Mutations in a minibinder against a Pseudonocardia CAP domain protein

The site on this CAP domain-containing protein from Pseudonocardia combines a strand and a helix bearing aromatic side chains with loops rich in serine, glycine and proline. A binder must therefore cover nonpolar surface while supplying hydrogen-bond partners for the polar groups that it shields from water. All structures and outcomes described here were computed, and no binding was measured.

Target sequence: MLLALCATFYLGVGTGVGAAQTGVSSTDITQAVNAHNSLRQQVAKDETARLKRTITIPNVSWDAAVAATAQDWANKEAVRLKANPNSSPQHRPNNVYGENTFWQWSTPSQPNVTPIPATNYWGGERSLYNYESNACSGGGIACKHYTQMVWAKTLKIGCGKAQWSVGTKNYVLWVCNYSPKGNISGQRPY

Starting binder sequence: MELFNKDGIRLEALPAKDEDGEPIYQHFLTLRRADGSEVQKMIETDREEPIAAQIKLFLNVVGASL

Modelled complex:
């Protein structure tokens, strides 16, 4: 694992694909972390007032190892989905981290490739979550992106981004991984 | 499977699996713009058909993306 990453970095000349496969800029990192922490802080404040007890949801921080696993999966999925345009994104099997995915395509223009559409959609699932029943109004998993974002015991995030085209369709895939994994059956996020 | 297609909004569903291998549905909501371009987002649920709140969430995200 480590040696492969080092070799990828050594191939900067003539291998723009390898450098492009890291996917996320420093601005992307800041936006993803801030979107998570803004939501975590707002939910802790709102729920403290509503539940009349102190709810603490610590800020997350970016972790390079967690991000590497997310980026590896985003790259693998981009290859598969480019080759199989009638397929759809899948989660990494046997992932030791929690995982949120989001894809969007646009034609003929590029979609918004920042993390904001993903974090807005995942966070917006808040409206589907009922804390008292610990359930999603849209079904068993319909709000699970939100509950992972606000999972208090999760302290590290890392995300990957992949972009590709098939004909005039331009895709972006965001994969965020979370450590420790949230969404443990039977547990509330806070 | 196409569940809805009206007024430039198309909803399609595909079976899929969650990160634990359990069955779910992925829903693809596509908006066709007046200039003929399209944007699509995916949502996941363990239901074959999404609820109205999920469709409303999609429309909010599409608005933020445009």
């Amino acid at each position: 694992m480590l040696l492969a990453l080092c070799a990828t970095f050594y191939l900067g000349v003539g291998t723009g694909v390898g450098a492009a496969q890291t996917g996320v800029s420093s601005t992307d990192i800041t936006q993803a972390v801030n979107a998570h922490n803004s939501l975590r802080q707002q939910v802790a404040k709102d729920e403290t007032a509503r539940l009349k007890r102190t709810i603490t949801i610590p800020n997350v921080s970016w972790d390079a190892a967690v991000a590497a696993t997310a980026q590896d999966w985003a790259n693998k999925e981009a290859v598969r989905l480019k080759a199989n345009p009638n397929s759809s994104p899948q989660h990494r099997p046997n992932n030791v981290y929690g995982e949120n995915t989001f894809w969007q395509w646009s034609t003929p223009s590029q979609p918004n490739v920042t993390p904001i559409p993903a974090t807005n959609y995942w966070g917006g699932e808040r409206s589907l979550y009922n804390y008292e029943s610990n359930a999603c109004s849209g079904g068993g998993i319909a709000c699970k992106h939100y509950t992972q974002m606000v999972w208090a015991k999760t302290l590290k995030i890392g995300c990957g981004k992949a972009q590709w085209s098939v004909g005039t369709k331009n895709y972006v895939l965001w994969v965020c991984n979370y450590s420790p994994k949230g969404n443990i059956s039977g547990q509330r996020p806070y | 499977m196409e569940l809805f297609n009206k007024d430039g909004i198309r909803l399609e569903a595909l079976p899929a699996k969650d990160e634990d291998g359990e069955p779910i549905y992925q829903h693809f909501l596509t908006l066709r713009r007046a200039d003929g371009s399209e944007v699509q987002k995916m949502i996941e649920t363990d239901r074959e058909e999404p609820i109205a709140a999920q469709i409303k969430l999609f429309l909010n995200v599409v608005g933020a993306s445009l």

The 66-residue starting binder had no reliably predicted placement on the target. It served as the first running best, and each mutant was made from the running best and compared with it.

1. With Q26R applied, predicted binding to the target was reduced. The mutation replaced a neutral amide in the binder's third strand with a longer, positively charged side chain. Neither form could be placed with confidence, so no contact accounted for the difference, and the starting design was retained.

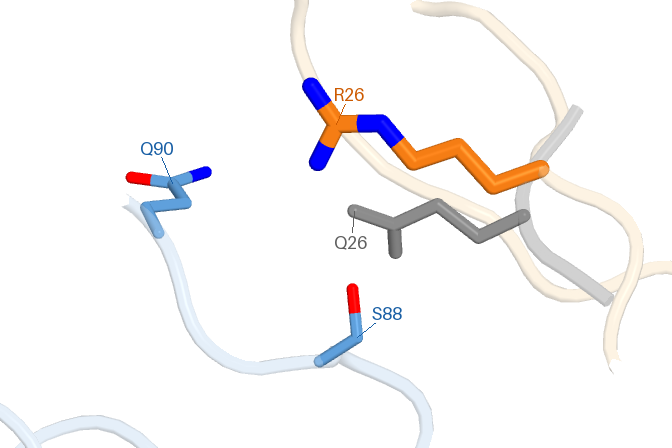
Q26R near target Ser88 and Gln90, with the old binder laid onto the new pose, the old side chain in gray, the new one in orange and target residues in blue. In every panel, a dashed line is a polar contact in that particular model; the text counts only contacts that most of the models share.

2. Against the target, the L14R form was predicted to perform far better than the running best. With Leu14 in the second strand, the binder had no settled position, whereas Arg14 formed a hydrogen bond to the backbone of target Asn86. Arginine can reach and donate to a backbone carbonyl, as leucine cannot, and this may have helped to locate the binder. L14R was carried forward.

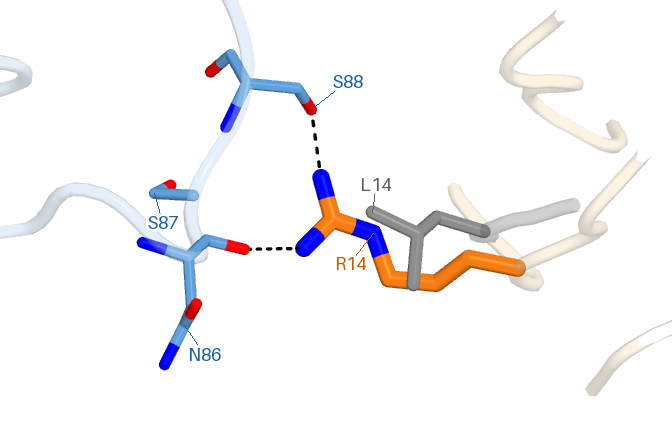
L14R beside target Asn86, Ser87 and Ser88.

3. In the model, E48D strongly disfavored complex formation. Neither Glu48 nor Asp48, in a binder loop, contacted the target consistently, although nearby binder Thr45 lost its hydrogen bond to the backbone of target Gly138. Shortening the acidic side chain may have altered the loop's shape, but the contacts did not explain so large an effect. Glu48 was kept.

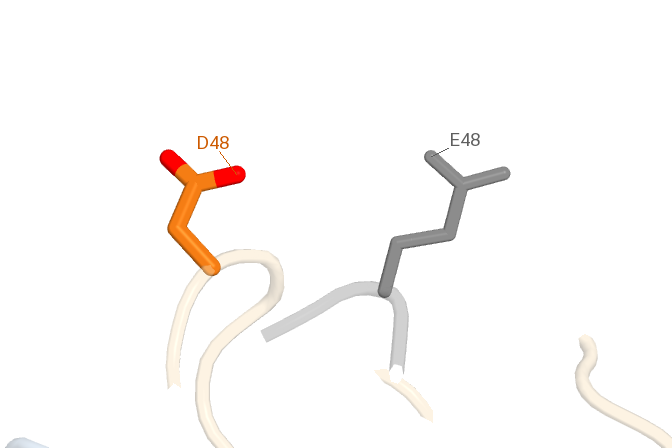
E48D, with the old binder laid onto the new pose and no target residue close enough to be drawn.

4. Checked in silico on the binder carrying Arg14, Q26R looked like a large downgrade. Gln26 had been hydrogen-bonded to target Ser88, whereas the arginine mutant could no longer be positioned reliably. The interface at this stage may have depended on that bond, or been unable to accommodate the longer, charged side chain. The mutation was discarded.

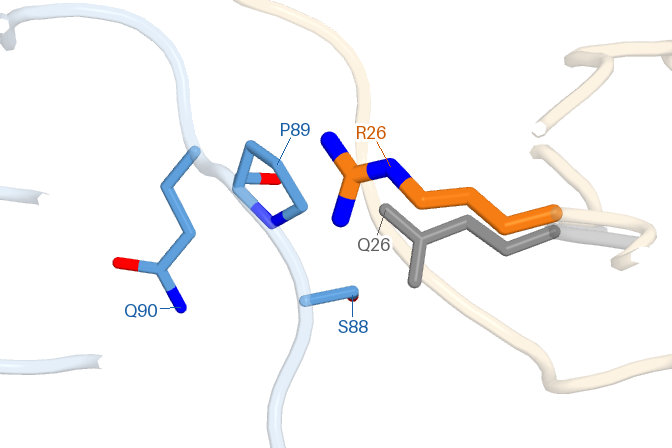
Q26R beside target Ser88, Pro89 and Gln90.

5. Relative to the running best, L57F did not appreciably alter the predicted association. Leu57, in the binder's helix, lay against target Tyr121, Gly124 and Glu125, and the larger phenylalanine also reached Leu128. Elsewhere, binder Gln26 gained a hydrogen bond to the target Pro89 backbone and binder Glu44 to target His91. Binder Lys41 and Val61 lost contact with target Tyr121 and Asn120, respectively, and the bond from binder Thr45 to target Gly138 disappeared. Gains and losses apparently balanced, and Leu57 was kept.

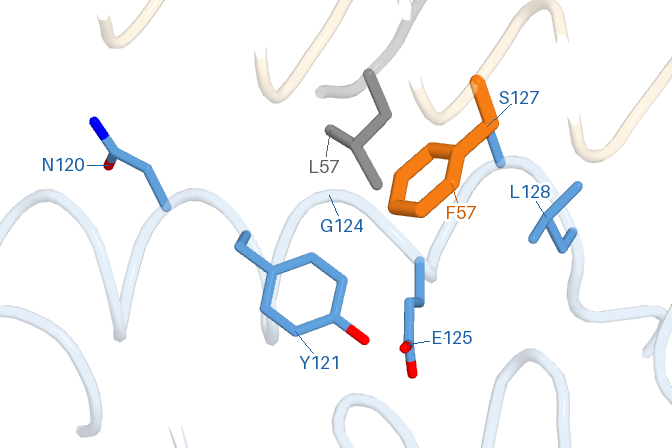
L57F beside target Tyr121, Gly124, Glu125 and Leu128.

6. With K41I applied, computed binding was enhanced. Lys41, in the fourth strand, had rested against target Phe102 and Tyr121, while Ile41 met Phe102 and Gln104. The adjacent binder Met42 gained a backbone-to-backbone hydrogen bond with target Trp103. Binder Gln26 and Glu44 also formed bonds to the target Pro89 backbone and His91, respectively, although binder Val61 lost contact with target Asn120. Isoleucine avoids burying a charge and, being beta-branched, favors an extended backbone, so it plausibly improved the pairing of binder and target strands. K41I was carried forward.

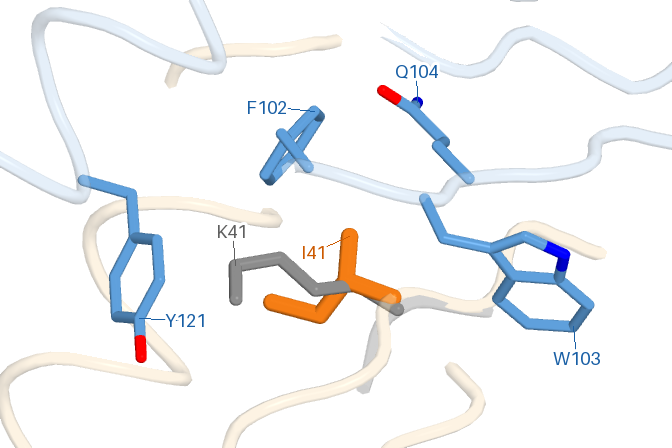
K41I beside target Phe102, Trp103, Gln104 and Tyr121.

7. The I41V form performed on a par with the running best in the prediction. The shorter valine still touched target Gln104 but no longer reached Phe102, and binder Arg14 lost a hydrogen bond to target Ser88. This tolerance suggested that a nonpolar, beta-branched side chain mattered more at position 41 than contact with Phe102. Ile41 was retained.

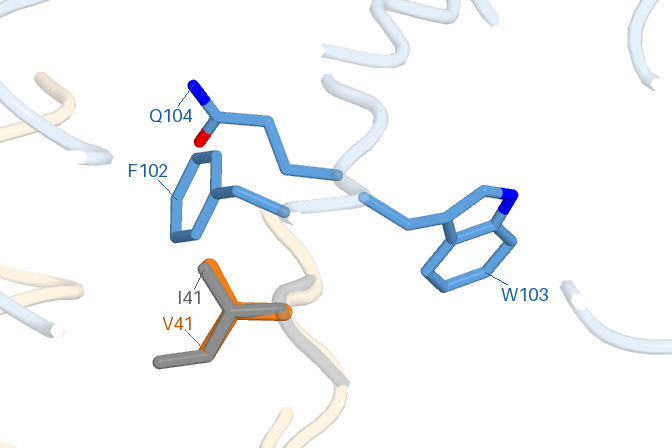
I41V beside target Phe102, Trp103 and Gln104.

8. F58I likely left complex formation unaffected, according to the model. Phe58, in the binder's helix, had no persistent target contact, whereas Ile58 touched target Tyr121 as binder Leu57 lost contact with that ring. Binder Val61 met target Asn120, and binder Ser65 formed hydrogen bonds to target Asn112 and Asn120, while binder Glu38 stopped resting against target Thr107. The helix seemed to redistribute its contacts without net benefit, and Phe58 was kept.

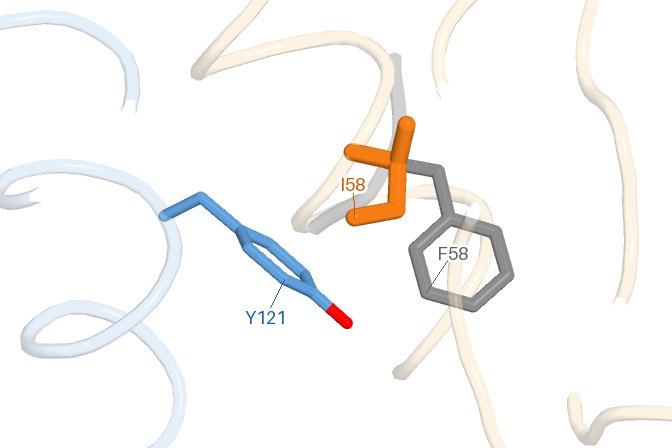
F58I beside target Tyr121.

9. Checked in silico, F28Y looked like an even trade. Phe28, in the third strand, lay against target Ser88 and Trp103. Tyrosine preserved the contact with Trp103 and added a hydrogen bond to Ser88, but binder Arg14 lost its own bond to that serine. Binder Ile41 gained contact with target Tyr121, while binder Ile24 and Asp46 parted from target Ile141 and Gly139, respectively. The new hydroxyl may simply have exchanged one partner of Ser88 for another, and Phe28 was kept.

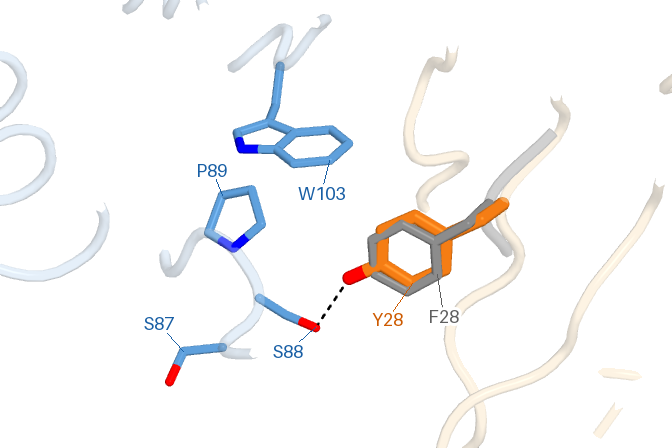
F28Y beside target Ser88, Pro89 and Trp103.

10. Relative to the running best, A34P left the modelled association about the same. Neither alanine nor proline at this binder loop position engaged the target steadily, and the only contact lost was the hydrogen bond from binder Arg14 to target Ser88. Proline restricts the backbone, but the loop apparently accepted this without profiting from it. Ala34 was retained.

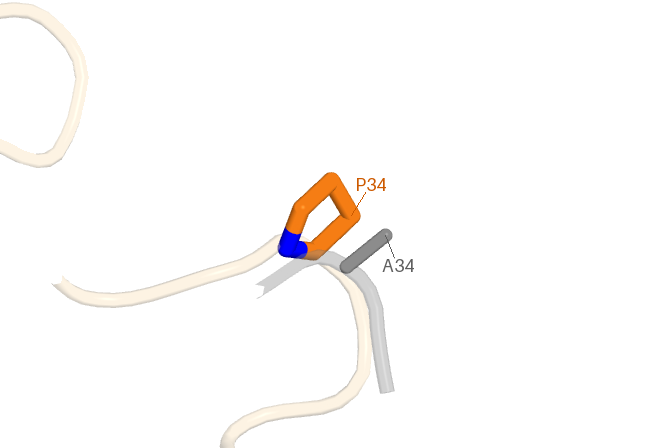
A34P, with no target residue close enough to be drawn.

11. With R47D applied, binding was predicted to be enhanced. Arg47, in the loop after the fourth strand, had rested against target Gly138, whereas Asp47 made no lasting contact. Binder Asp46 and Ile51 also lost contact with target Gly139 and Ser137, respectively, and binder Arg14 lost its bond to target Ser88. These losses did not explain the gain, although a shorter side chain of opposite charge may have suited the loop's conformation or its electrostatic surroundings. R47D was carried forward.

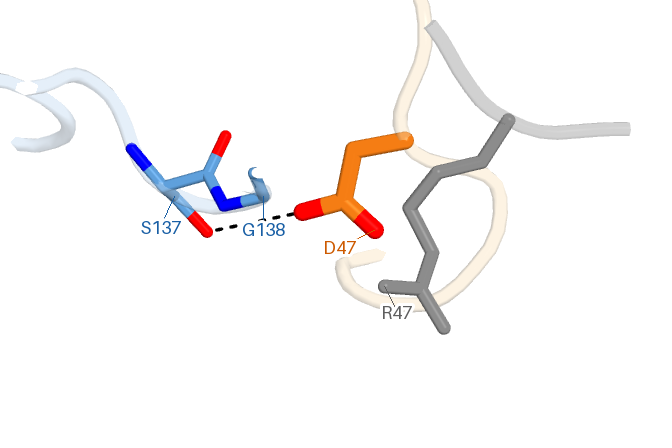
R47D near target Ser137 and Gly138.

12. Against the target, the E38Q form was computed to perform about as well as the running best. Both residues, in the fourth strand, lay against target Trp105 and Thr107 and formed a backbone-to-backbone hydrogen bond with Thr107. That bond needs no side-chain charge, and the two residues are similar in shape, which probably explained the tolerance. Glu38 was kept.

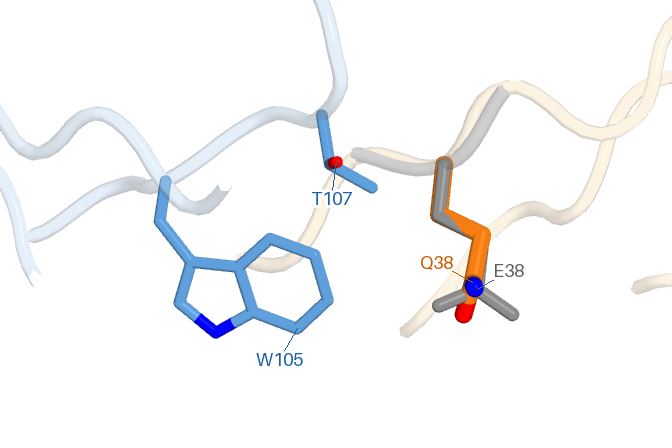
E38Q beside target Trp105 and Thr107.

13. Q26R, now made on the binder carrying Arg14, Ile41 and Asp47, favored complex formation in the model. Gln26 had been hydrogen-bonded to target Ser88 and the Pro89 backbone, whereas Arg26 only grazed Ser88, His91 and Ile141. Binder Glu44, however, settled against target His91 and His145, and binder Asp46 gained a hydrogen bond to the target Ala142 backbone. A potentially repulsive approach of binder Glu19 to target Glu99 disappeared, as did the bond from binder Arg14 to target Asn86 and the contact of binder Ile24 with target Ile141.

The benefit thus seemed indirect. K41I and R47D may have made the interface secure enough to give up the glutamine's bonds and shift favorably, which would fit the failure of Q26R in mutants 1 and 4. Their separate roles in this reversal were not isolated. Q26R was carried forward.

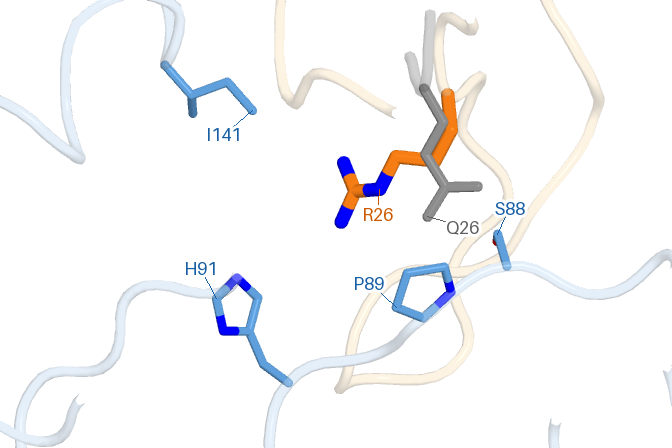
Q26R near target Ser88, Pro89, His91 and Ile141.

14. Checked in silico, V61F looked like a downgrade. Val61, in the binder's helix, fitted against target Phe102 and Tyr121, while the phenylalanine met Phe102, Gln104 and Pro117. Binder Ile41 and Glu49 gained contact with target Tyr121 and Gly138, respectively. However, binder Glu44 lost its backbone hydrogen bond to Tyr121, and binder Asp46 lost both its contact with target Gly140 and its bond to the Ala142 backbone. The bulky ring may have displaced the binder enough to loosen this polar loop. Val61 was kept.

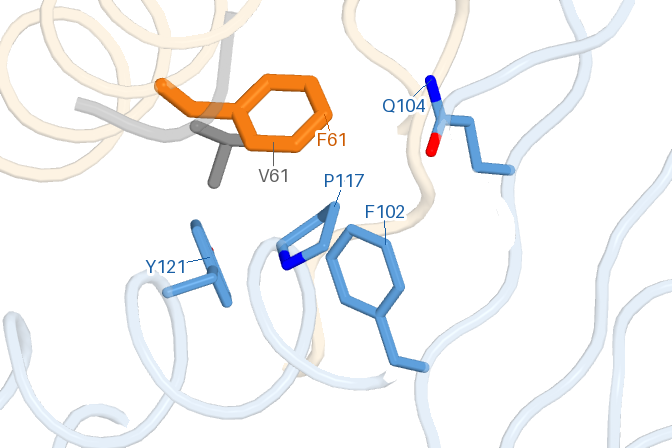
V61F beside target Phe102, Gln104, Pro117 and Tyr121.

15. Relative to the running best, A16Q made no real difference to the predicted association. Ala16, in the second strand, only brushed target Ser88. Gln16 lay against target Ser87 and Ser88 and formed hydrogen bonds to the Asn86 and Ser88 backbones and the Ser88 side chain. The backbones of binder Lys17 and Asp18 also bonded to target Gln90, and binder Asn60 met target Asn120. The new polar bonds may have done little more than replace bonds to water, and Ala16 was kept.

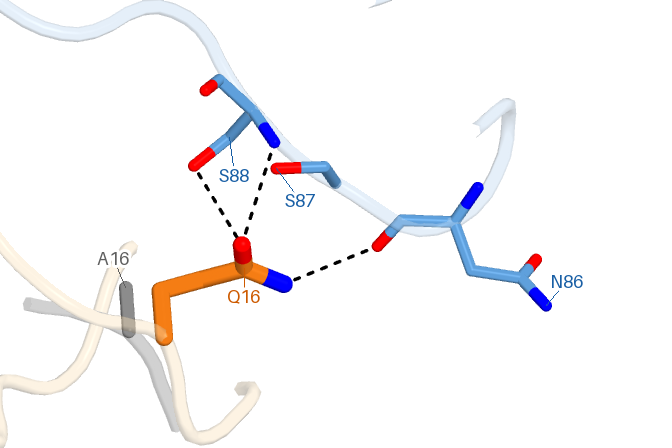
A16Q beside target Asn86, Ser87 and Ser88.

The best design overall was mutant 13, which combined L14R, Q26R, K41I and R47D. It was predicted to bind far better than the starting design, and its interface was modelled with confidence.

Final binder sequence: MELFNKDGIRLEARPAKDEDGEPIYRHFLTLRRADGSEVQIMIETDDEEPIAAQIKLFLNVVGASL

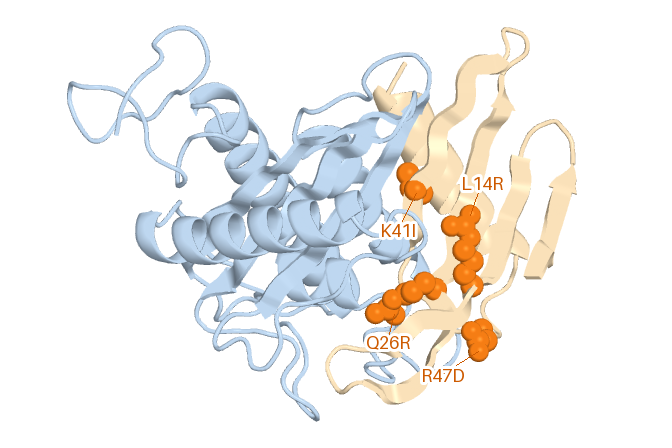
The whole final complex, with the target in pale blue, the binder in pale orange and the side chains that differ from the start as orange spheres.

The predictions favored an interface built on strand pairing, with the backbones of binder Glu38, Gln40 and Met42 bonded to target Thr107, Trp105 and Trp103, respectively. Along this strand, position 41 was best served by isoleucine or valine, and position 38 accepted an acid or an amide. Nonpolar side chains covered the target's rings: Phe28 or Tyr28 at Trp103, Ile43 at Tyr121, and a compact Val61 at Phe102 and Tyr121. Position 57 accepted leucine or phenylalanine against the target helix.

Beyond the strand, the modelled interface relied on acidic hydrogen-bond acceptors. Binder Glu44 engaged target His91 and His145, binder Asp46 the target backbone at Ile141 and Ala142, and binder Glu49 target Ser137. The predictions also preferred Arg14, Asp47 and Glu48, although none held a steady target contact in the final complex, and they preferred Arg26 only once Ile41 and Asp47 were present. They argued against lysine at position 41, aspartate at 48 and a bulky ring at 61, and gave no reward for additional hydrogen bonds from positions 16 or 28 to the target loop around Ser88.